Mutating a minibinder against a DUF5069 domain-containing protein

The target was a DUF5069 domain-containing protein, possibly a single domain of it.

Target sequence: MDRYIPLISTRSKGPMGLAHLPRLWLKMRLASKGKLEEGYRAGEGGFDGALLEALGIETAAAVAFVAELQPTYLAFEAWVSENAKPDGLTAEAIEAFNERILSFPKPEPWRSEMLDELGLPKSDKEWLGTDMNDLEDWQGFHLALLDEE

Starting binder sequence: MTRKEKGIELLEKLIEAQQKLNRAFDALHDALKDPEATDEEIEEAKEELEKAEQEYLEYMEFMQEFINGRKN

Modelled complex:
């Protein structure tokens, strides 16, 4: 079965202004059809889990909604608005979540392991989780094109 | 056109579609915050976003089919 890299950045905010929500949506759409690339999760752990927890939305509920309705992003965002906990989508809550994940450093040992896989030097440079996600996604396409050489 | 040249073309189109989608997200976000925006302007931004979304998903699929097709 063909597997798809979920090529929307964690930094993408959508019209609601909540970072990562578009990437979560795409991952869940792909997972519902068995097309999500190996090594990616949809709705559990990482930034996915943090986002759903901040919204007060059960992973199973979000997965079921996406699998049943195959929503456009706007339909998904509308569902989130209707199902988030009362204080989950205030301007303050959105800003706090965005600050949390957009400045989140990639933790060890995953930082070092991923730098090795990418062929990037180890240094004191802080690598953000969003940077590493972007690099991992685009590496998949790059390696596929190298097979032509 | 070589397979490599076709792959680069698809990648460029996918990147362009992703940029259009992000701009459509921003446009709707801005329209929703603008007290001067009319209902018609907001609906137009929603329509453009869903058009950009459809185009992005199509190019993502084309690129993935291109990558997977090399195995045949």
């Amino acid at each position: 079965m063909d597997r798809y890299i979920p090529l929307i950045s964690t930094r993408s905010k959508g019209p609601m202004g909540l970072a990562h929500l578009p990437r979560l949506w795409l991952k869940m759409r792909l997972a519902s059809k068995g097309k999500l690339e190996e090594g990616y999760r949809a709705g559990e752990g990482g930034f996915d889990g943090a986002l759903l927890e901040a919204l007060g939305i059960e992973t199973a509920a979000a997965v079921a909604f996406v699998a049943e309705l195959q929503p456009t992003y706007l339909a998904f965002e509308a569902w989130v608005s209707e199902n988030a906990k009362p204080d989950g989508l205030t301007a303050e809550a959105i800003e706090a979540f965005n600050e949390r994940i957009l400045s989140f450093p990639k933790p060890e040992p995953w930082r070092s392991e991923m730098l090795d896989e990418l062929g990037l030097p180890k240094s004191d440079k802080e690598w953000l989780g969003t940077d590493m996600n972007d690099l991992e996604d685009w590496q998949g396409f790059h390696l596929a094109l190298l097979d032509e050489e | 056109m070589t397979r490599k040249e076709k792959g680069i073309e698809l990648l460029e189109k996918l990147i362009e579609a992703q940029q259009k989608l992000n701009r459509a997200f921003d446009a709707l976000h801005d329209a929703l915050k603008d007290p001067e925006a009319t209902d018609e302007e907001i609906e137009e931004a929603k329509e453009e976003l869903e058009k950009a979304e459809q185009e992005y998903l199509e190019y993502m699929e084309f690129m993935q089919e291109f990558i997977n097709g090399r195995k045949n």

Every structure and binding effect here was a model's best guess, and none was measured.

Round 1 introduced F25Q and E61R into the starting binder, the first parent. Computed binding fell sharply, and the complex could not be modelled reliably. Binder Phe25, in helix 1, had rested against target Gly14, Pro15, Pro22 and Tyr73, while Glu61, in helix 2, had touched target Tyr4. Polar glutamine probably suited that largely nonpolar patch poorly, though the charge reversal could also have contributed.

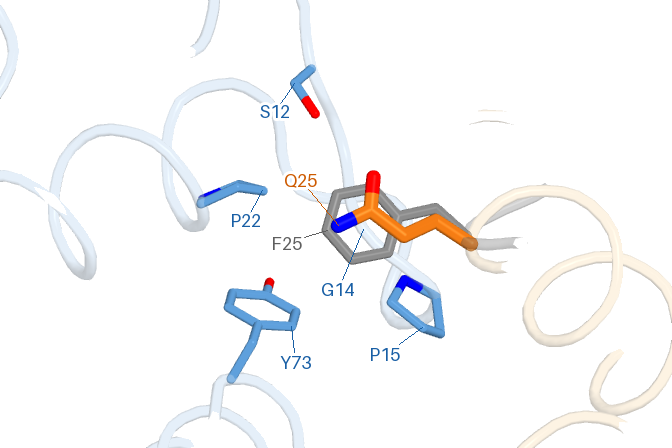
F25Q overlaid on the parent's pose, with the old side chain gray, the new one orange, and target residues including Pro15, Pro22 and Tyr73 blue. These views use one predicted model apiece and draw its polar contacts as dashes; the text goes by what most predictions agree on, which may be fewer bonds.

Round 2 tried E53T and M60F, which were predicted to weaken binding greatly and left the placement uncertain. Binder Glu53 had lain against target Trp25, Thr72 and Tyr73 and hydrogen-bonded to the Tyr73 backbone. Threonine may have been too short for this, or phenylalanine too rigid for the place flexible Met60 held against target Tyr4 and Leu26.

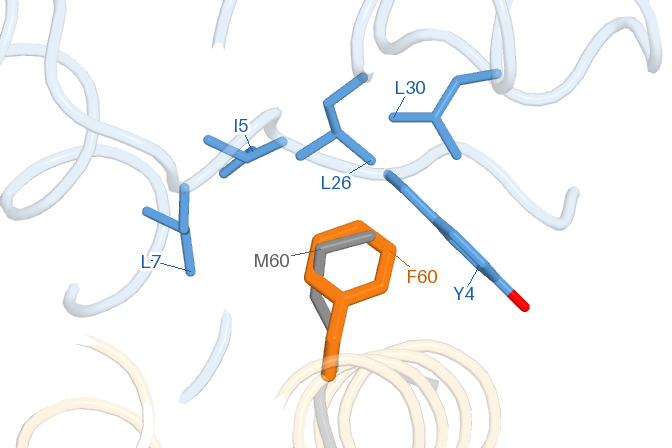
M60F with target Tyr4, Leu7, Leu26 and Leu30.

With F25L and L57A in round 3, the binder was predicted to bind much more weakly, and no dependable pose emerged. Both mutations removed nonpolar surface, perhaps leaving target Pro22 and Tyr73 less covered by binder position 25, and target Trp25 by position 57.

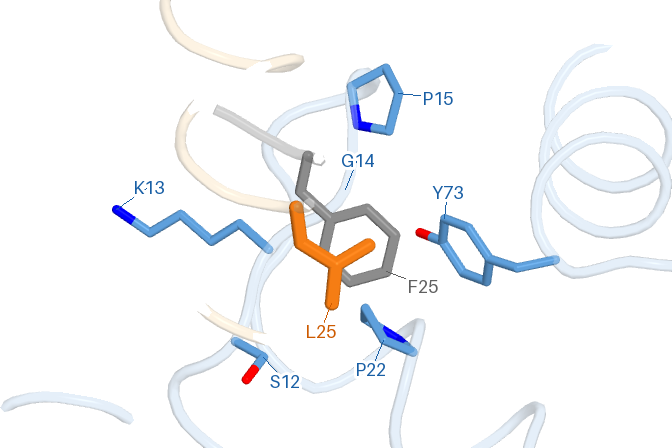
F25L with target Pro15, Pro22 and Tyr73.

Round 4 paired K4N with M63R and was computed to be highly unfavorable, with the binding mode unresolved. Binder Lys4 had touched target Glu148, and Met63 had leaned on target Phe141 and Leu145. Putting a charge against those hydrophobic residues was a plausible cause, but was not tested alone.

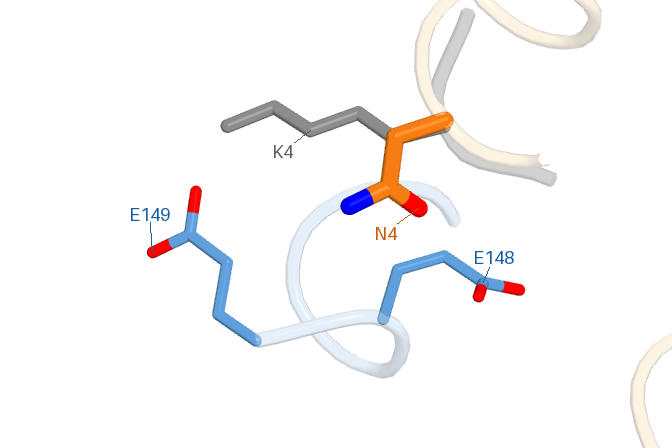
K4N overlaid on the parent's pose, near target Glu148 and Glu149.

In round 5, N22R and E53Q sent computed binding far down, without a trustworthy structure. Binder Asn22 had hydrogen-bonded to target Ser12, where long, charged arginine may have fitted poorly. Glutamine at binder position 53 kept glutamate's length but lost its charge.

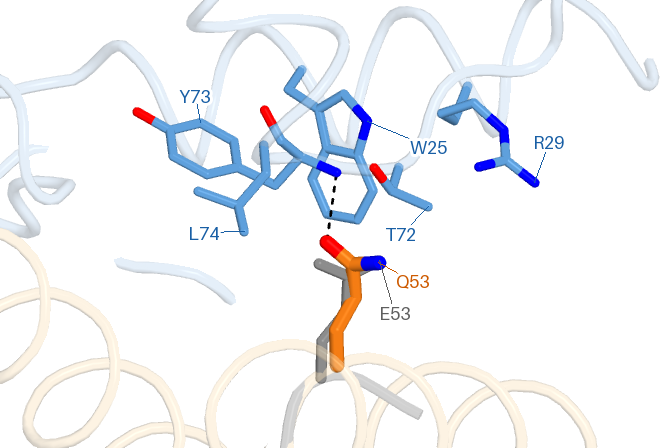
E53Q with target Trp25, Arg29, Thr72 and Tyr73.

Round 6 made L28A and Q64R. Predicted binding was much weaker and the pose doubtful. Binder Leu28 had covered target Pro15 and Leu74, which alanine could hardly do. Gln64 had sat against target Tyr4 and Phe141, possibly with too little room for arginine.

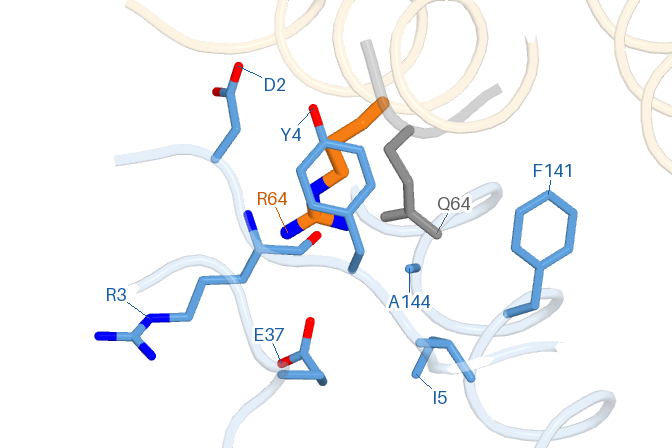
Q64R with target Tyr4, Ile5 and Phe141.

Q18A and K46F, in round 7, were predicted to weaken binding severely. Alanine could not keep binder Gln18's hydrogen bond to the target Leu7 backbone, and a rigid ring replaced Lys46 beside target Leu74. With no reliable model, the cause stayed open and the starting binder remained the parent.

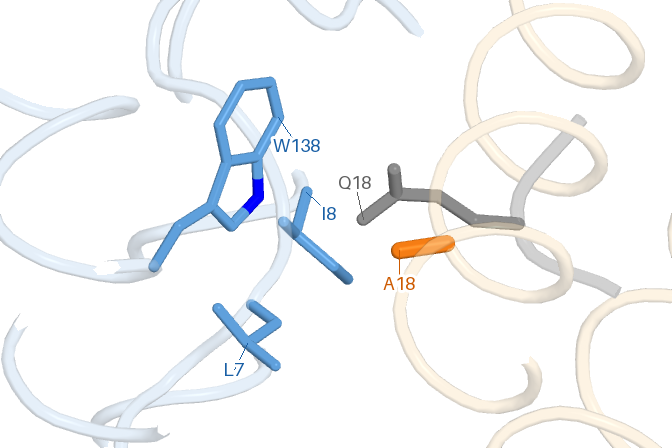
Q18A with target Leu7, Ile8 and Trp138.

Round 8 brought Q64N and K71R, and computed binding rose sharply. At the end of helix 2, binder Asn64 kept glutamine's contacts with target Tyr4 and Phe141 and added a hydrogen bond to the Ile5 backbone, presumably because the shorter amide was better placed. Arg71 formed a salt bridge with target Glu37, whereas lysine had had no lasting partner. Either or both could have supplied the gain, and this variant became the parent.

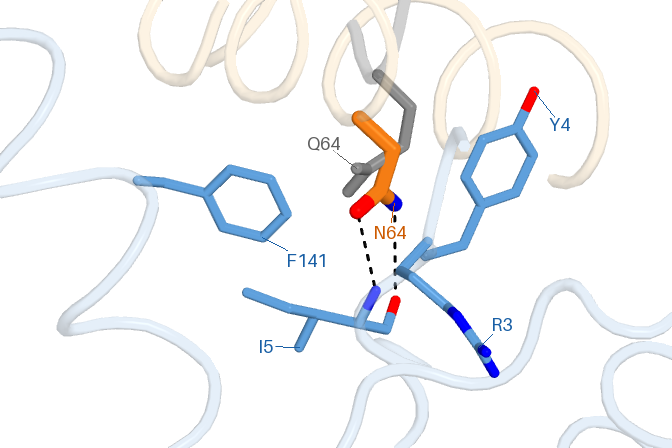
Q64N with target Tyr4, Ile5 and Phe141.

Round 9 tested L28Y and N64E, which were computed to be strongly unfavorable and gave no credible pose. Glutamate at binder position 64 lacked the amide that could donate a hydrogen bond to the target backbone. Tyrosine may also have crowded target Pro15 and Leu74, where leucine had fitted.

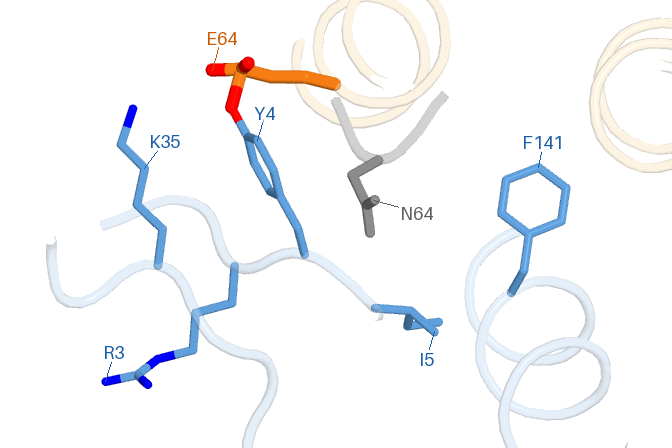
N64E with target Tyr4, Ile5 and Phe141.

After L14F and F25V in round 10, the binder was predicted to bind far more weakly. Binder Phe14 touched target Leu7 and Trp138, as leucine had. Val25 still reached target Gly14 and Pro15 but lost Pro22 and Tyr73, suggesting that it was too small. Binder Gln18 and Asn22 also lost their hydrogen bonds, while Met60 and Met63 gained contact with target Leu7.

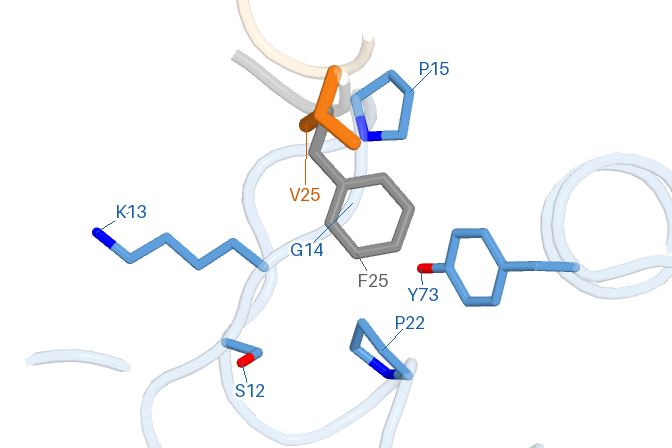
F25V with target Gly14, Pro15, Pro22 and Tyr73.

Round 11 combined K46E and E61Q, and computed binding dropped steeply. In helix 2, binder position 46 let go of target Leu74 and position 61 of target Tyr4. Nearby, binder Glu50 lost Leu74 too. The methylene groups of the original charged side chains may have provided useful packing, although this did not explain why similarly sized Gln61 lost contact.

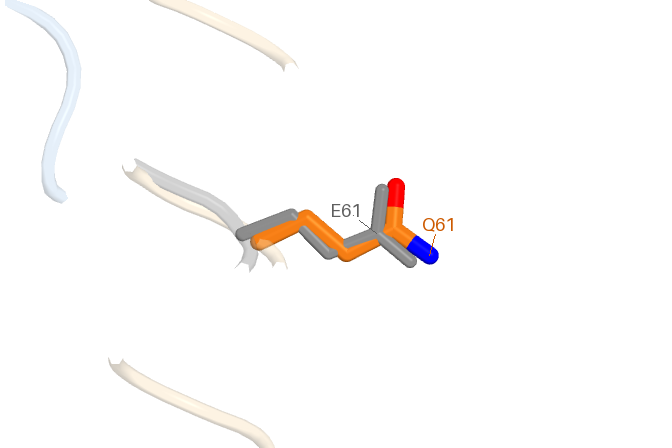
E61Q, with the parent overlaid on the new pose and no target residue near enough to draw.

Round 12 introduced R3F with L14F, a pair predicted to strengthen binding. Binder position 3 gave up a salt bridge with target Glu148 and only grazed Ala144. Phe14 kept target Leu7 and Trp138, binder Met60 and Met63 gained Leu7, and Lys4 gained target Leu145. Better nonpolar packing may have outweighed the lost salt bridge and the hydrogen bonds again lost by binder Gln18 and Asn22. Neither mutation was isolated, but the result pointed to F25V as the likelier liability in round 10. Both were carried into the new parent.

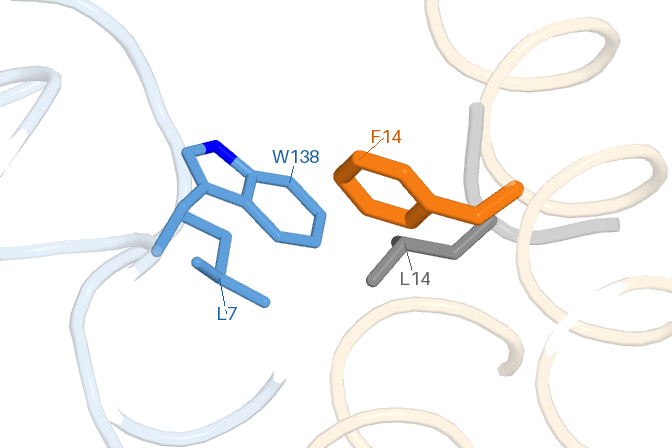
L14F with target Leu7 and Trp138.

In round 13, N22Q and M63L left computed binding about level. Binder Asn22 had only brushed target Ser12, whereas the longer glutamine hydrogen-bonded to it and to the Lys13 backbone. Leu63 kept target Trp138 and Phe141 but lost Leu7. Gains and losses may have cancelled, or both been minor, and the parent was kept.

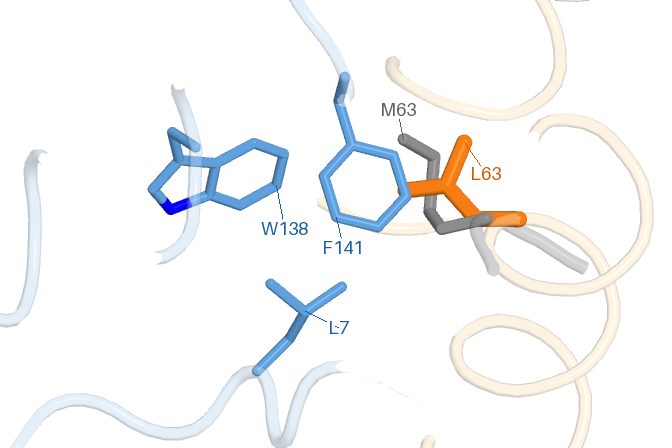
M63L with target Leu7, Trp138 and Phe141.

Round 14 paired Y56F with M63L, and predicted binding was essentially unchanged. Binder Phe56 stayed against target Ile8 but, lacking a hydroxyl, lost the hydrogen bond to the Leu7 backbone. Leu63 behaved as before. The hydroxyl therefore seemed dispensable here, though neither mutation was retained.

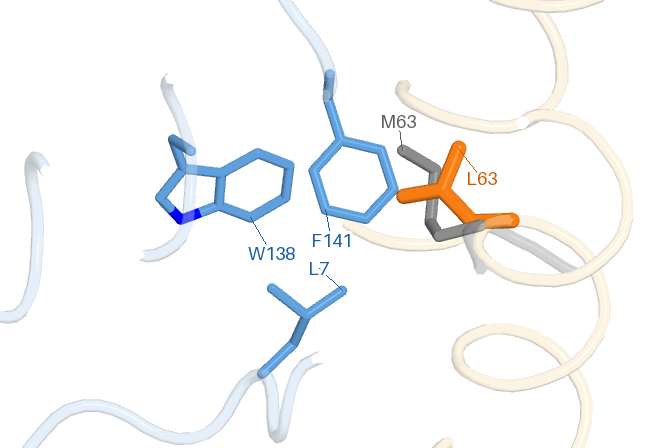
M63L, from the variant with Y56F, beside target Leu7, Trp138 and Phe141.

G7Q and E65R, in round 15, were computed to be very unfavorable. Binder Gln7 pressed on target Leu145, which glycine had scarcely met, and Arg65 only skimmed target Asp2 and Tyr4. Binder Lys4, Met63 and Phe66 lost target Leu145, Leu7 and Phe141, respectively. A side chain at position 7 may have wedged the surfaces apart.

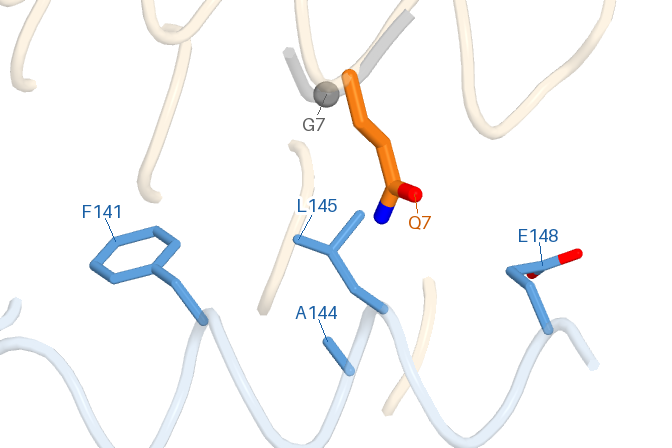
G7Q with target Phe141, Ala144 and Leu145.

Round 16 tried F3Y and L28K. The variant was predicted to bind much more weakly and could not be placed with confidence. Since binder Phe3 had hardly engaged the target, the likelier cause was charged lysine replacing Leu28 against nonpolar target Pro15 and Leu74.

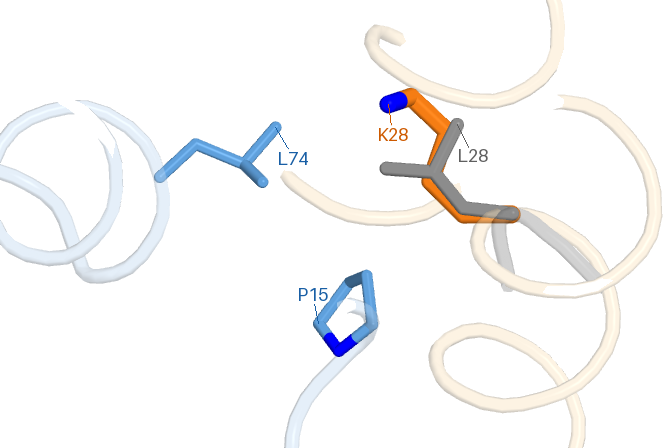
L28K overlaid on the parent's pose, with target Pro15 and Leu74.

With K4I and E53Q in round 17, computed binding went down. Binder Ile4 lost lysine's contact with target Leu145. Gln53 kept target Trp25, Thr72 and the backbone hydrogen bond to Tyr73, but no longer packed against that tyrosine. Glutamine thus appeared to fill glutamate's role only partly, though either mutation could have caused the decline.

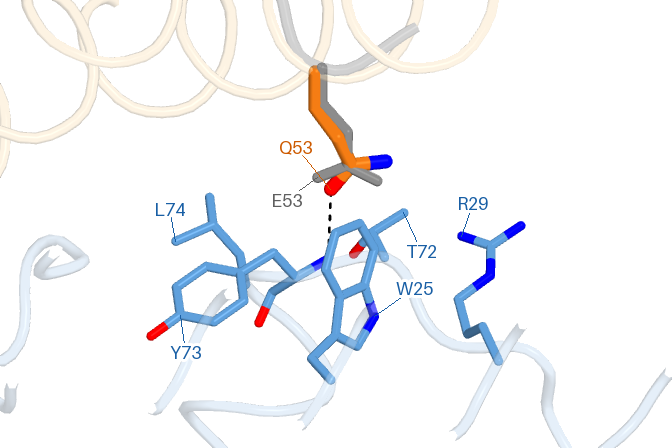
E53Q with target Trp25, Arg29, Thr72 and Tyr73.

Round 18 made F25M and M60V, which were predicted to weaken binding. Binder Met25 retained target Gly14, Pro15 and Tyr73 but missed Pro22. Short, branched Val60 lost target Tyr4 and Leu26 and only just reached Ile5 and Leu7. Both replacements were hydrophobic, so shape and reach probably mattered as well as chemistry.

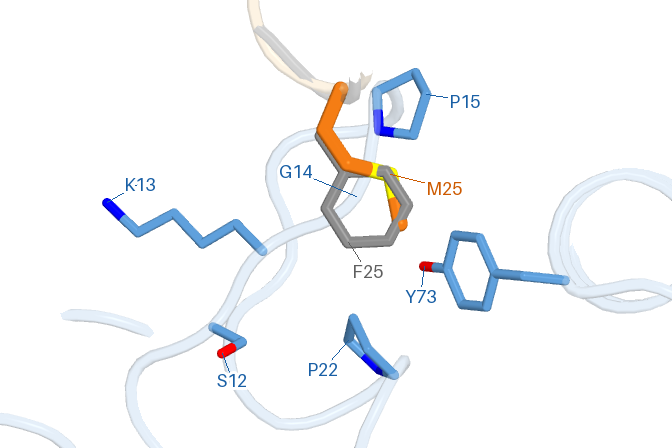
F25M with target Gly14, Pro15, Pro22 and Tyr73.

In round 19, E53D and Y56E lowered computed binding greatly, and no convincing complex formed. Aspartate kept the charge of binder Glu53 but may have fallen short of the target Tyr73 backbone. Glutamate at binder position 56 put a charge where an aromatic ring had met hydrophobic target Ile8.

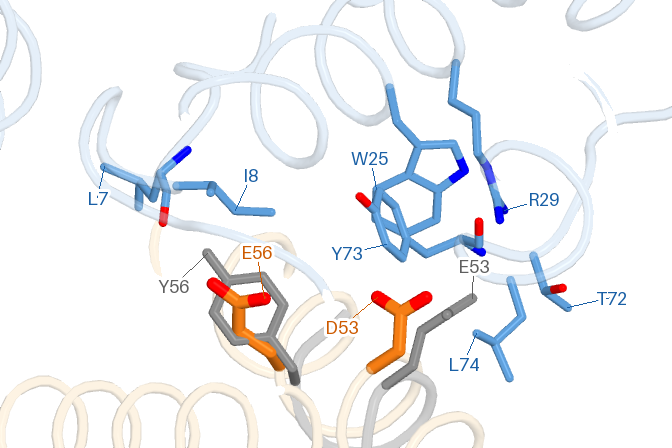
E53D and Y56E overlaid on the parent's pose, with target Ile8, Trp25, Thr72 and Tyr73.

The best design was the round 12 variant, carrying R3F, L14F, Q64N and K71R. It had a confidently modelled interface and was predicted to bind far more tightly than the starting binder.

Final binder sequence: MTFKEKGIELLEKFIEAQQKLNRAFDALHDALKDPEATDEEIEEAKEELEKAEQEYLEYMEFMNEFINGRRN

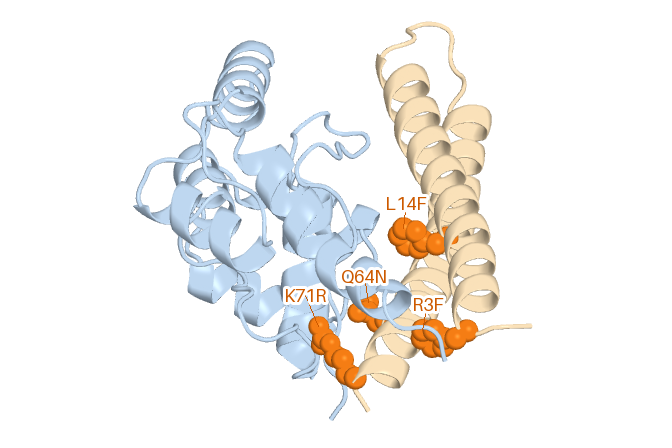
The final complex, with the target pale blue, the binder pale orange and the side chains changed from the start as orange spheres.

Because mutations came in pairs, the preferences at single positions remained inferences. The predictions favored close nonpolar coverage of the target's Pro15, Pro22, Tyr73 and Leu74, with phenylalanine at binder position 25 and leucine at 28. Around target Leu7, Ile8, Trp138 and Phe141, they favored a large hydrophobic residue at binder position 14, an aromatic ring at 56, methionine at 60, and methionine or leucine at 63, with glycine leaving room at 7.

Among polar binder residues, the predictions favored Glu53 reaching the target Tyr73 backbone, Asn64 bonding to the Ile5 backbone and Arg71 pairing with Glu37, along with Lys46 and Glu61 as packing partners. The hydrogen bonds from binder positions 18, 22 and 56 appeared less important. The models argued against shrinking positions 25, 53 or 60, adding bulk at 7 or 28, and placing charges against the target's hydrophobic patches.